The surface that the binder covered on its target, a YrhB domain-containing protein from Pasteurella, was built from helices, strands and loops, with hydrophobic side chains lying among polar groups and exposed backbone. The binder was a nanobody, numbered here sequentially rather than by an antibody convention. Every structure and outcome below was computed, and none was measured in an assay.

Target sequence: MITKQYAQNKIEKLLKSDFKDQVVILEEATIESKFCWVFFYQSKKYIETQDFSYQLAGNAPYIVSKIDGAIEETGTAYNIAHYIDIFENKMKRSKI

Starting nanobody: EVQLVESGGGLVQPGGSLRLSCTTSTSLSDILVTGWYRQAPGKQRELVASIHFNGSTKYADSMKGRFTISRDNARNTVFLEMNNLTTEDTAVYYCNAIIYGPGGYLTIYWGQGTQVTVSS

The two are predicted to dock like this:
């Protein structure tokens, strides 16, 4: 299984590619589940200033598999527990 | 909009105990994580403890064994029990909440803070 730090580094690299240095993982929000981690990110400027004009919208968190480090983007239509349940059920069927 | 109200701060002697409360205007089940932070004069705000919606907790290394975070979902309240306090624990203590809401908004809410002063 991969480590949390390895998974976080993968997401940081992806975010740097997409957003350069404008975003950061909000580590306090990171969720650990049986087969994955969930990483949330947000604008550095929003975090620093609390000014809603910098707040990102639609920045769905990323799921990273503990098994192989595969990255899946979640969505914005449901709460995070829904996306975690879908991922975990898929992993249970694949790993009997 | 979520509101957070801290209470329970005050003056206490070294070696004493305090229990801080953070009451939220929304269900704790709607909050990803609630955290306690503190800021002493001239220092940066630092994490003290946090509790996630699934019940898992995290503590800063320097607070291990002395502080306990807990929650009462029925009262929408998160607690910080602080034991064996020293003058180095003197700070304003803030509660925050991080919410992943409809439309993919990841929002951080802060309380106004409660002063804790440890002095003989």
């Amino acid at each position: 299984m991969i480590t949390k730090q390895y998974a976080q580094n993968k997401i940081e690299k992806l975010l740097k590619s997409d957003f350069k240095d404008q975003v950061v993982i909000l580590e306090e929000a990171t969720i650990e589940s049986k087969f994955c981690w969930v990483f949330f990110y947000q604008s550095k400027k929003y975090i620093e200033t609390q000014d809603f004009s910098y707040q990102l919208a639609g920045n769905a968190p990323y799921i990273v598999s503990k098994i192989d480090g595969a990255i899946e983007e979640t969505g914005t239509a449901y709460n995070i527990a829904h996306y975690i349940d879908i991922f975990e059920n898929k992993m249970k069927r694949s790993k009997i | 909009e979520v509101q957070l109200v801290e209470s329970g701060g005050g003056l206490v002697q070294p070696g004493g105990s305090l229990r801080l409360s953070c009451t939220t205007s929304t269900s704790l089940s709607d909050i990803l994580v609630t955290g306690w932070y503190r800021q002493a004069p001239g220092k940066q705000r630092e994490l003290v403890a946090s509790i996630h919606f699934n019940g898992s907790t995290k503590y800063a290394d320097s607070m291990k064994g002395r502080f306990t975070i807990s929650r009462d979902n029925a009262r929408n309240t998160v607690f910080l029990e602080m034991n064996n306090l020293t003058t180095e624990d003197t700070a304003v203590y803030y509660c925050n909440a991080i919410i992943y809401g409809p439309g993919g908004y990841l929002t951080i809410y802060w309380g106004q803070g409660t002063q804790v002063t440890v002095s003989s």

Each variant was compared with the parent sequence, meaning the best design up to that point. All replacements were made in the binder.

## Variant 1: V33E and L106Q

Per the model, V33E with L106Q probably lowered affinity sharply. In the binder's CDR3, Leu106 had rested against target Leu26 and Phe40, its backbone hydrogen-bonded to target Gln42 and Gln55. Val33 in CDR1 had only grazed target Glu28 and Ala29. The variant could not be placed reliably, so either a new charge near target Glu28 or a polar group at the hydrophobic patch might have been responsible.

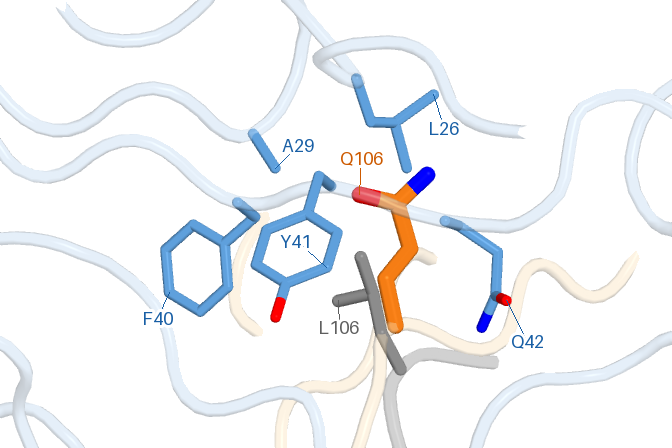
L106Q laid onto the parent's pose near target Leu26, Phe40 and Gln42, with the old side chain gray, the new one orange and target residues blue. Only one of the repeated predictions is pictured each time, with dashes for its possible hydrogen bonds; only those that persist from model to model count as bonds in the text.

## Variant 2: H52F and Y100W

Once H52F and Y100W were introduced, the nanobody was predicted to bind more tightly. In CDR2, His52 had hydrogen-bonded to the backbone of target Glu28 and Thr30, whereas the phenylalanine lay against target Ala29, Thr30 and Ile31. In CDR3, Trp100 kept the tyrosine's contacts with target Phe40 and Pro61, gave up its bond to the Gly75 backbone, and reached Ala60 and Thr76. Broader nonpolar contact apparently outweighed the lost hydrogen bonds, though neither replacement was tested alone. Both entered the parent sequence.

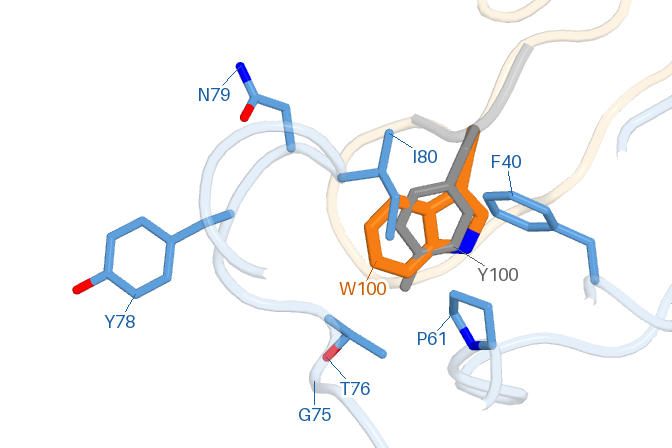
Y100W beside target Phe40, Pro61, Gly75 and Thr76.

## Variant 3: W100Y, G104K and T107V

All told, the variant with W100Y, G104K and T107V was predicted to bind far more weakly. Binder Tyr100 retained target Phe40 and Pro61 but not Ala60 or Thr76. Lys104 lost the glycine's backbone bond to target Gly58. Val107 still met target Phe52 but lacked the hydroxyl to bond with Gln55. These combined CDR3 losses plausibly outweighed new contacts between binder Pro102 and target Ala77, Tyr78 and Asn79.

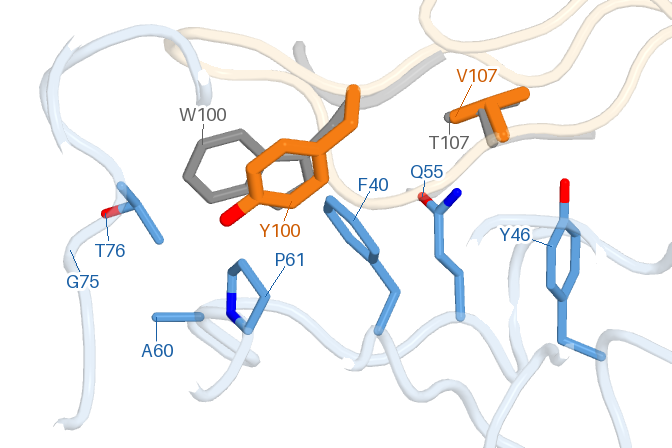
W100Y and T107V with target Phe40, Gln55, Pro61 and Thr76.

## Variant 4: L106F

Between the parent sequence and the L106F variant, the better predicted binder was the parent. The ring still touched target Leu26 and Phe40, but the backbone bond to target Gln42 disappeared. Binder Ile98 also left target Leu26 and Ala29, and binder Gly104 lost its bond to target Gly58. The bulkier side chain probably displaced the surrounding loop.

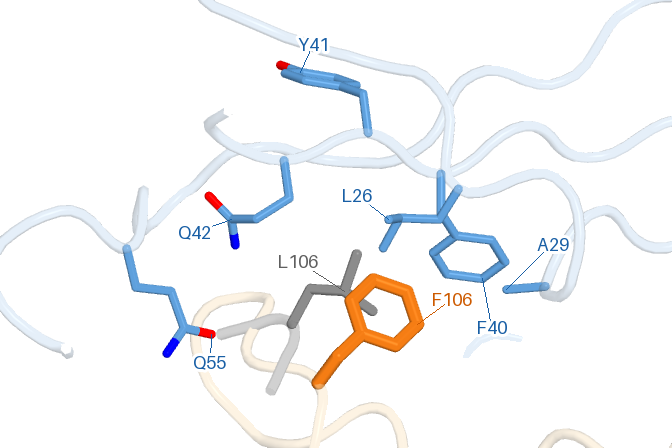
L106F among target Leu26, Phe40, Gln42 and Gln55.

## Variant 5: G104D

Carrying G104D, the binder showed improved predicted binding over the parent sequence. The aspartate made no lasting target contact, and the backbone bond to target Gly58 was lost. However, binder Pro102 gained target Ala77 and Tyr78, and binder Tyr105 gained target Gln55. The benefit was probably indirect, through a shift in CDR3. G104D was carried forward.

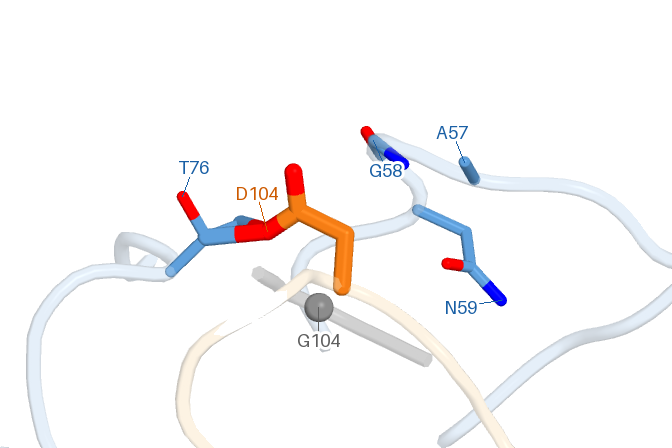
G104D near target Ala57, Gly58, Asn59 and Thr76.

## Variant 6: S56A

Per the model, S56A probably left affinity about where it was. Neither serine nor alanine at this CDR2 position held a contact with the target, so the hydroxyl seemed dispensable. The parent sequence was kept.

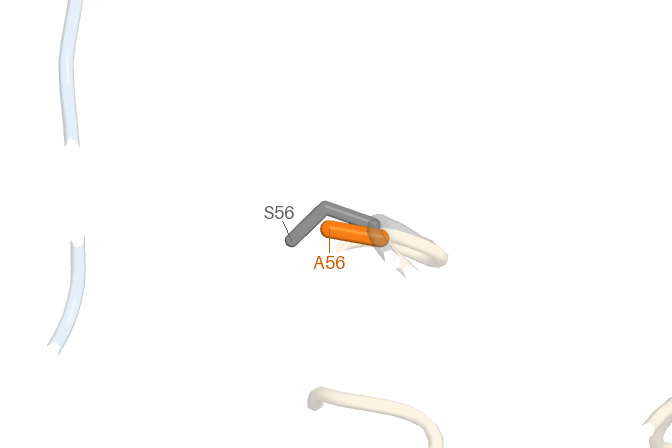
S56A, with no target residue close enough to be drawn.

## Variant 7: K58F and Y105F

With K58F and Y105F introduced, the nanobody became a much weaker binder in the prediction. Lys58 in CDR2 had hydrogen-bonded to the backbone of target Thr30, despite lying near the like charge of target Lys4. Binder Tyr105 had leaned on target Gln55 and Ala57. Phenylalanine offers no side-chain hydrogen bond, which may have mattered, but without a dependable pose the cause remained open.

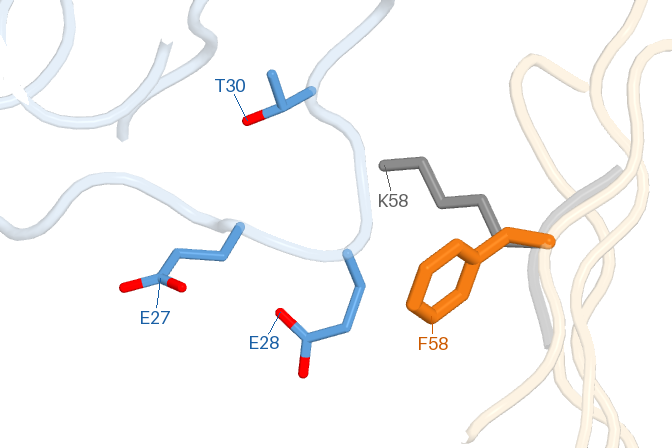
K58F laid onto the parent's pose near target Glu27, Glu28 and Thr30.

## Variant 8: L106N

Overall, the L106N variant was expected to bind the target much more weakly. The asparagine hydrogen-bonded to target Gln42, Asn59 and the Tyr41 backbone. Yet it lost the leucine's packing against target Phe40 and Tyr41, along with both backbone bonds to Gln42 and Gln55. The new polar contacts seemingly could not repay that loss of fit.

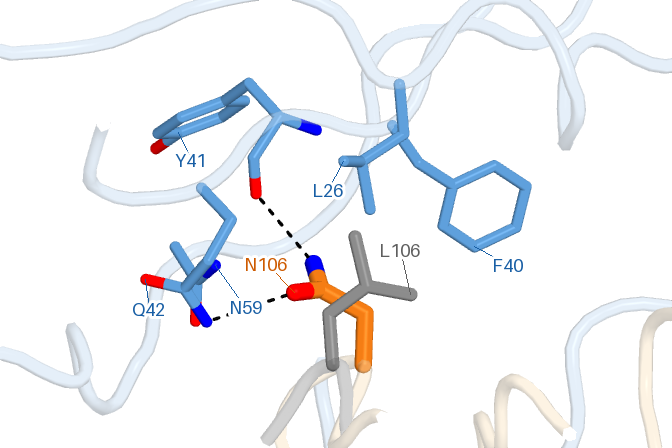
L106N among target Leu26, Phe40, Tyr41, Gln42 and Asn59.

## Variant 9: F52L, P102L and T107P

Of the parent sequence and the variant with F52L, P102L and T107P, the model favored the parent by a wide margin. Binder Leu52 no longer covered target Thr30, Leu102 lost the proline's packing on target Ala77 and Tyr78, and Pro107 lost the hydrogen bond to target Gln55. Binder Trp100 also came away from target Phe40, Pro61 and Thr76, suggesting that moving a proline had reshaped CDR3.

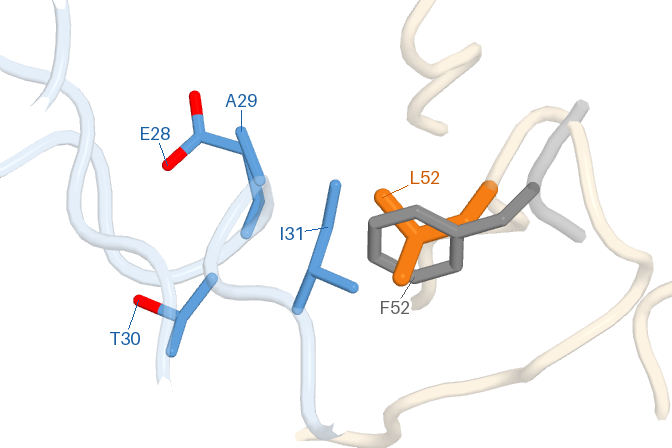
F52L beside target Ala29, Thr30 and Ile31.

## Variant 10: L106D

Carrying L106D, the binder was severely impaired in predicted binding. No trustworthy pose emerged. The leucine had nestled against target Leu26, Phe40 and Tyr41, where stripping water from a carboxylate would probably be costly.

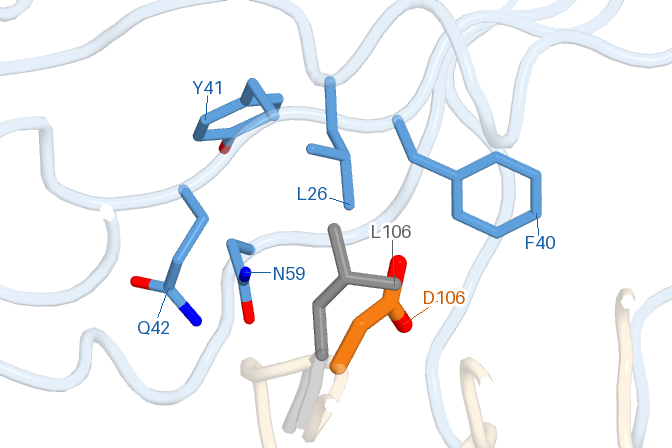
L106D laid onto the parent's pose near target Leu26, Phe40 and Tyr41.

## Variant 11: K58R, W100Y and Y105F

According to the model, K58R, W100Y and Y105F together probably lowered affinity. Binder Arg58 kept the bond to the target's Thr30 backbone and added one to that of Glu27. Tyr100 regained the bond to target Gly75 but lost the tryptophan's reach to Thr76, Asn79 and Ile80, while Phe105 lost target Gln55. As in variant 2, packing appeared to count for more than added hydrogen bonds.

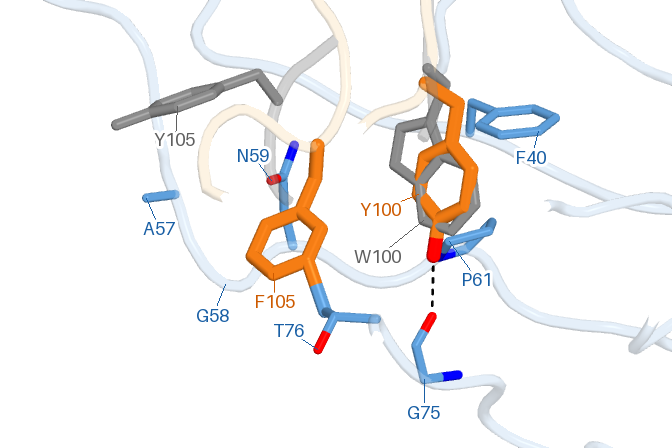
W100Y and Y105F with target Phe40, Ala57, Pro61 and Gly75.

## Variant 12: D104L, Y105W and T107V

Once D104L, Y105W and T107V were introduced, predicted binding became far weaker. Binder Leu104 merely brushed target Thr76, Trp105 lost the tyrosine's hold on target Gln55 and Ala57, and Val107 lost both target Phe52 and the bond to Gln55. Binder Pro102 also left target Ala77 and Tyr78. Added hydrophobicity apparently did little where the side chains did not fit.

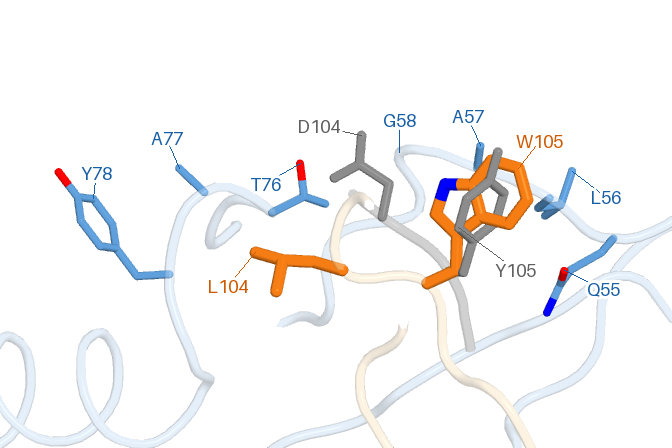
D104L and Y105W near target Gln55, Ala57 and Thr76.

## Variant 13: T34V, G101Y and D104G

All told, the variant with T34V, G101Y and D104G was predicted to bind more strongly. Neither Val34 in CDR1 nor Tyr101 in CDR3 made a lasting target contact. The restored Gly104 and its neighbor Gly103 both formed backbone bonds to target Gly58, and binder Ile108 gained packing on target Tyr46, while the contacts gained in variant 5 vanished.

Because removing this glycine had helped earlier, its value probably depended on the other replacements, in a way the contacts did not explain. All three entered the parent sequence.

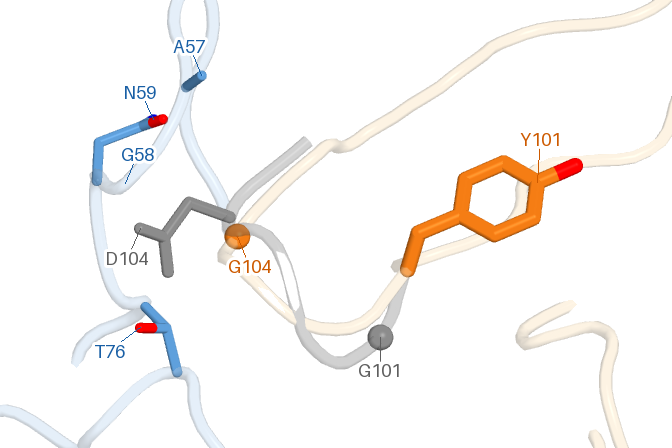
D104G and G101Y near target Gly58 and Thr76.

## Variant 14: G103V, T107I and I108R

Of the parent sequence and the variant with G103V, T107I and I108R, the parent was the better predicted binder. Binder Val103 preserved the backbone bonds to target Gly58 and Thr76, but Ile107 lost target Phe52 and the bond to Gln55. Arg108 formed a salt bridge with target Glu28 while giving up the isoleucine's packing on Leu26 and Tyr46 and its backbone bond to Tyr46. The ion pair was seemingly too little compensation.

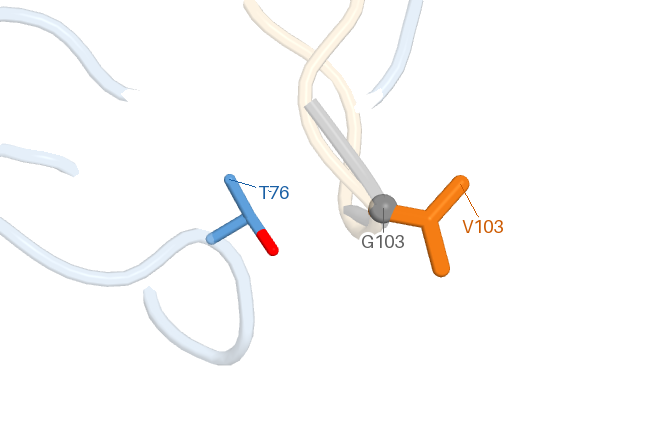
G103V beside target Thr76.

## Variant 15: L32K, F53V and I108Y

Carrying L32K, F53V and I108Y, the binder fell far below the parent sequence in predicted binding. Binder Leu32 had covered target Ala29 and Phe40, Phe53 had met target Ile31, Ile80 and Ala81, and Ile108 had met target Leu26 and Tyr46. Charge or size thus changed at three nonpolar contacts together. With no reliable pose, no single replacement could be blamed.

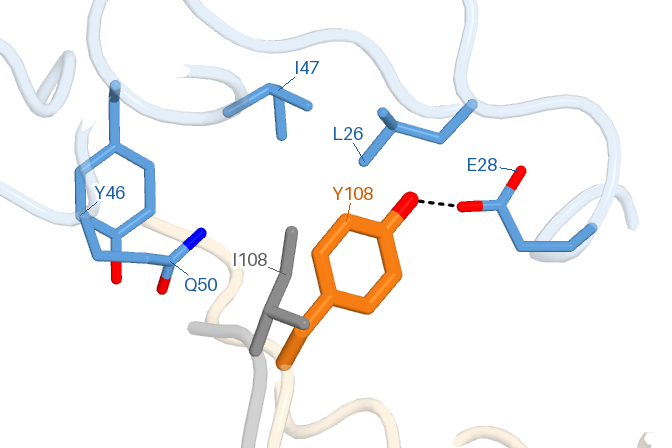
I108Y near target Leu26, Glu28 and Tyr46.

## Variant 16: F53Y, Y105I and L106S

Per the model, F53Y, Y105I and L106S together probably left affinity about the same. Binder Tyr53 kept target Ile80 and Ala81 but lost Ile31, and Ile105 kept target Ala57. Ser106 lost the packing on target Leu26 and Phe40, yet retained both backbone bonds and added a side-chain bond to Gln42.

Serine may have been small enough to leave the backbone seated, unlike asparagine or phenylalanine, although the other replacements could have offset a cost. The parent sequence was kept.

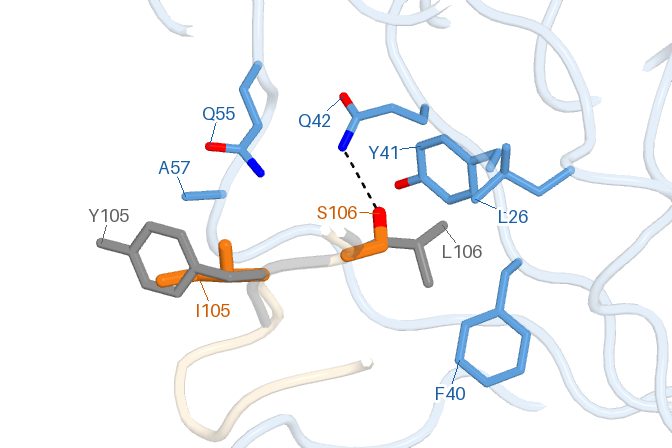
L106S and Y105I with target Leu26, Phe40, Gln42, Gln55 and Ala57.

## Variant 17: L32Q

Once L32Q was introduced, the nanobody became a far weaker predicted binder. In CDR1, the glutamine still touched target Phe40 and reached Ile31, but swapped packing on Ala29 for a bond to its backbone. The contacts alone did not account for so large a drop. Burying a polar amide on this nonpolar patch was a plausible cause.

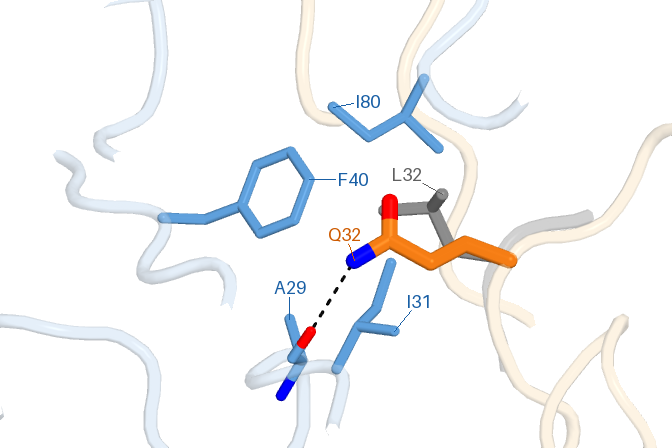
L32Q among target Ala29, Ile31, Phe40 and Ile80.

## The resulting design

Variant 13 was the best overall, differing from the start by T34V, H52F, Y100W and G101Y. Its predicted binding was far better than that of the starting nanobody, and its interface was modelled with confidence.

Final sequence: EVQLVESGGGLVQPGGSLRLSCTTSTSLSDILVVGWYRQAPGKQRELVASIFFNGSTKYADSMKGRFTISRDNARNTVFLEMNNLTTEDTAVYYCNAIIWYPGGYLTIYWGQGTQVTVSS

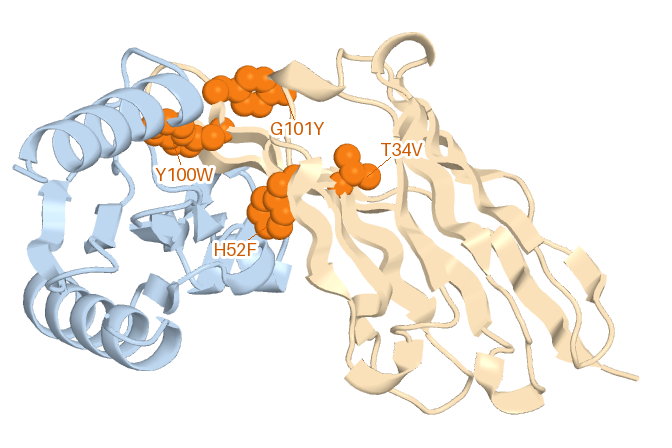
The whole final complex, with the target pale blue, the binder pale orange and the side chains that differ from the start as orange spheres.

## What the predictions favored

The predictions favored well-fitted nonpolar side chains around target Leu26, Ala29, Ile31 and Phe40, supplied by binder Leu32, Phe52, Phe53, Ile98, Leu106 and Ile108. They also favored tryptophan at binder position 100, spanning target Phe40, Pro61 and the region from Thr76 to Tyr83, although its effect was never isolated.

The preferred CDR3 kept backbone bonds from position 106 to target Gln42 and Gln55, and from position 108 to target Tyr46. Every variant that removed the hydroxyl of binder Thr107, which bonded to target Gln55, fared worse, always alongside other changes. Binder position 104 suited glycine or aspartate depending on context, and position 56 accepted alanine.

The clearest replacements to avoid, by these predictions, were glutamine at binder position 32 and asparagine, aspartate or phenylalanine at 106, where serine was tolerated in one combination. Extra hydrogen bonds or a salt bridge generally did not improve predicted binding when they came at the expense of packing or the backbone bonds of CDR3.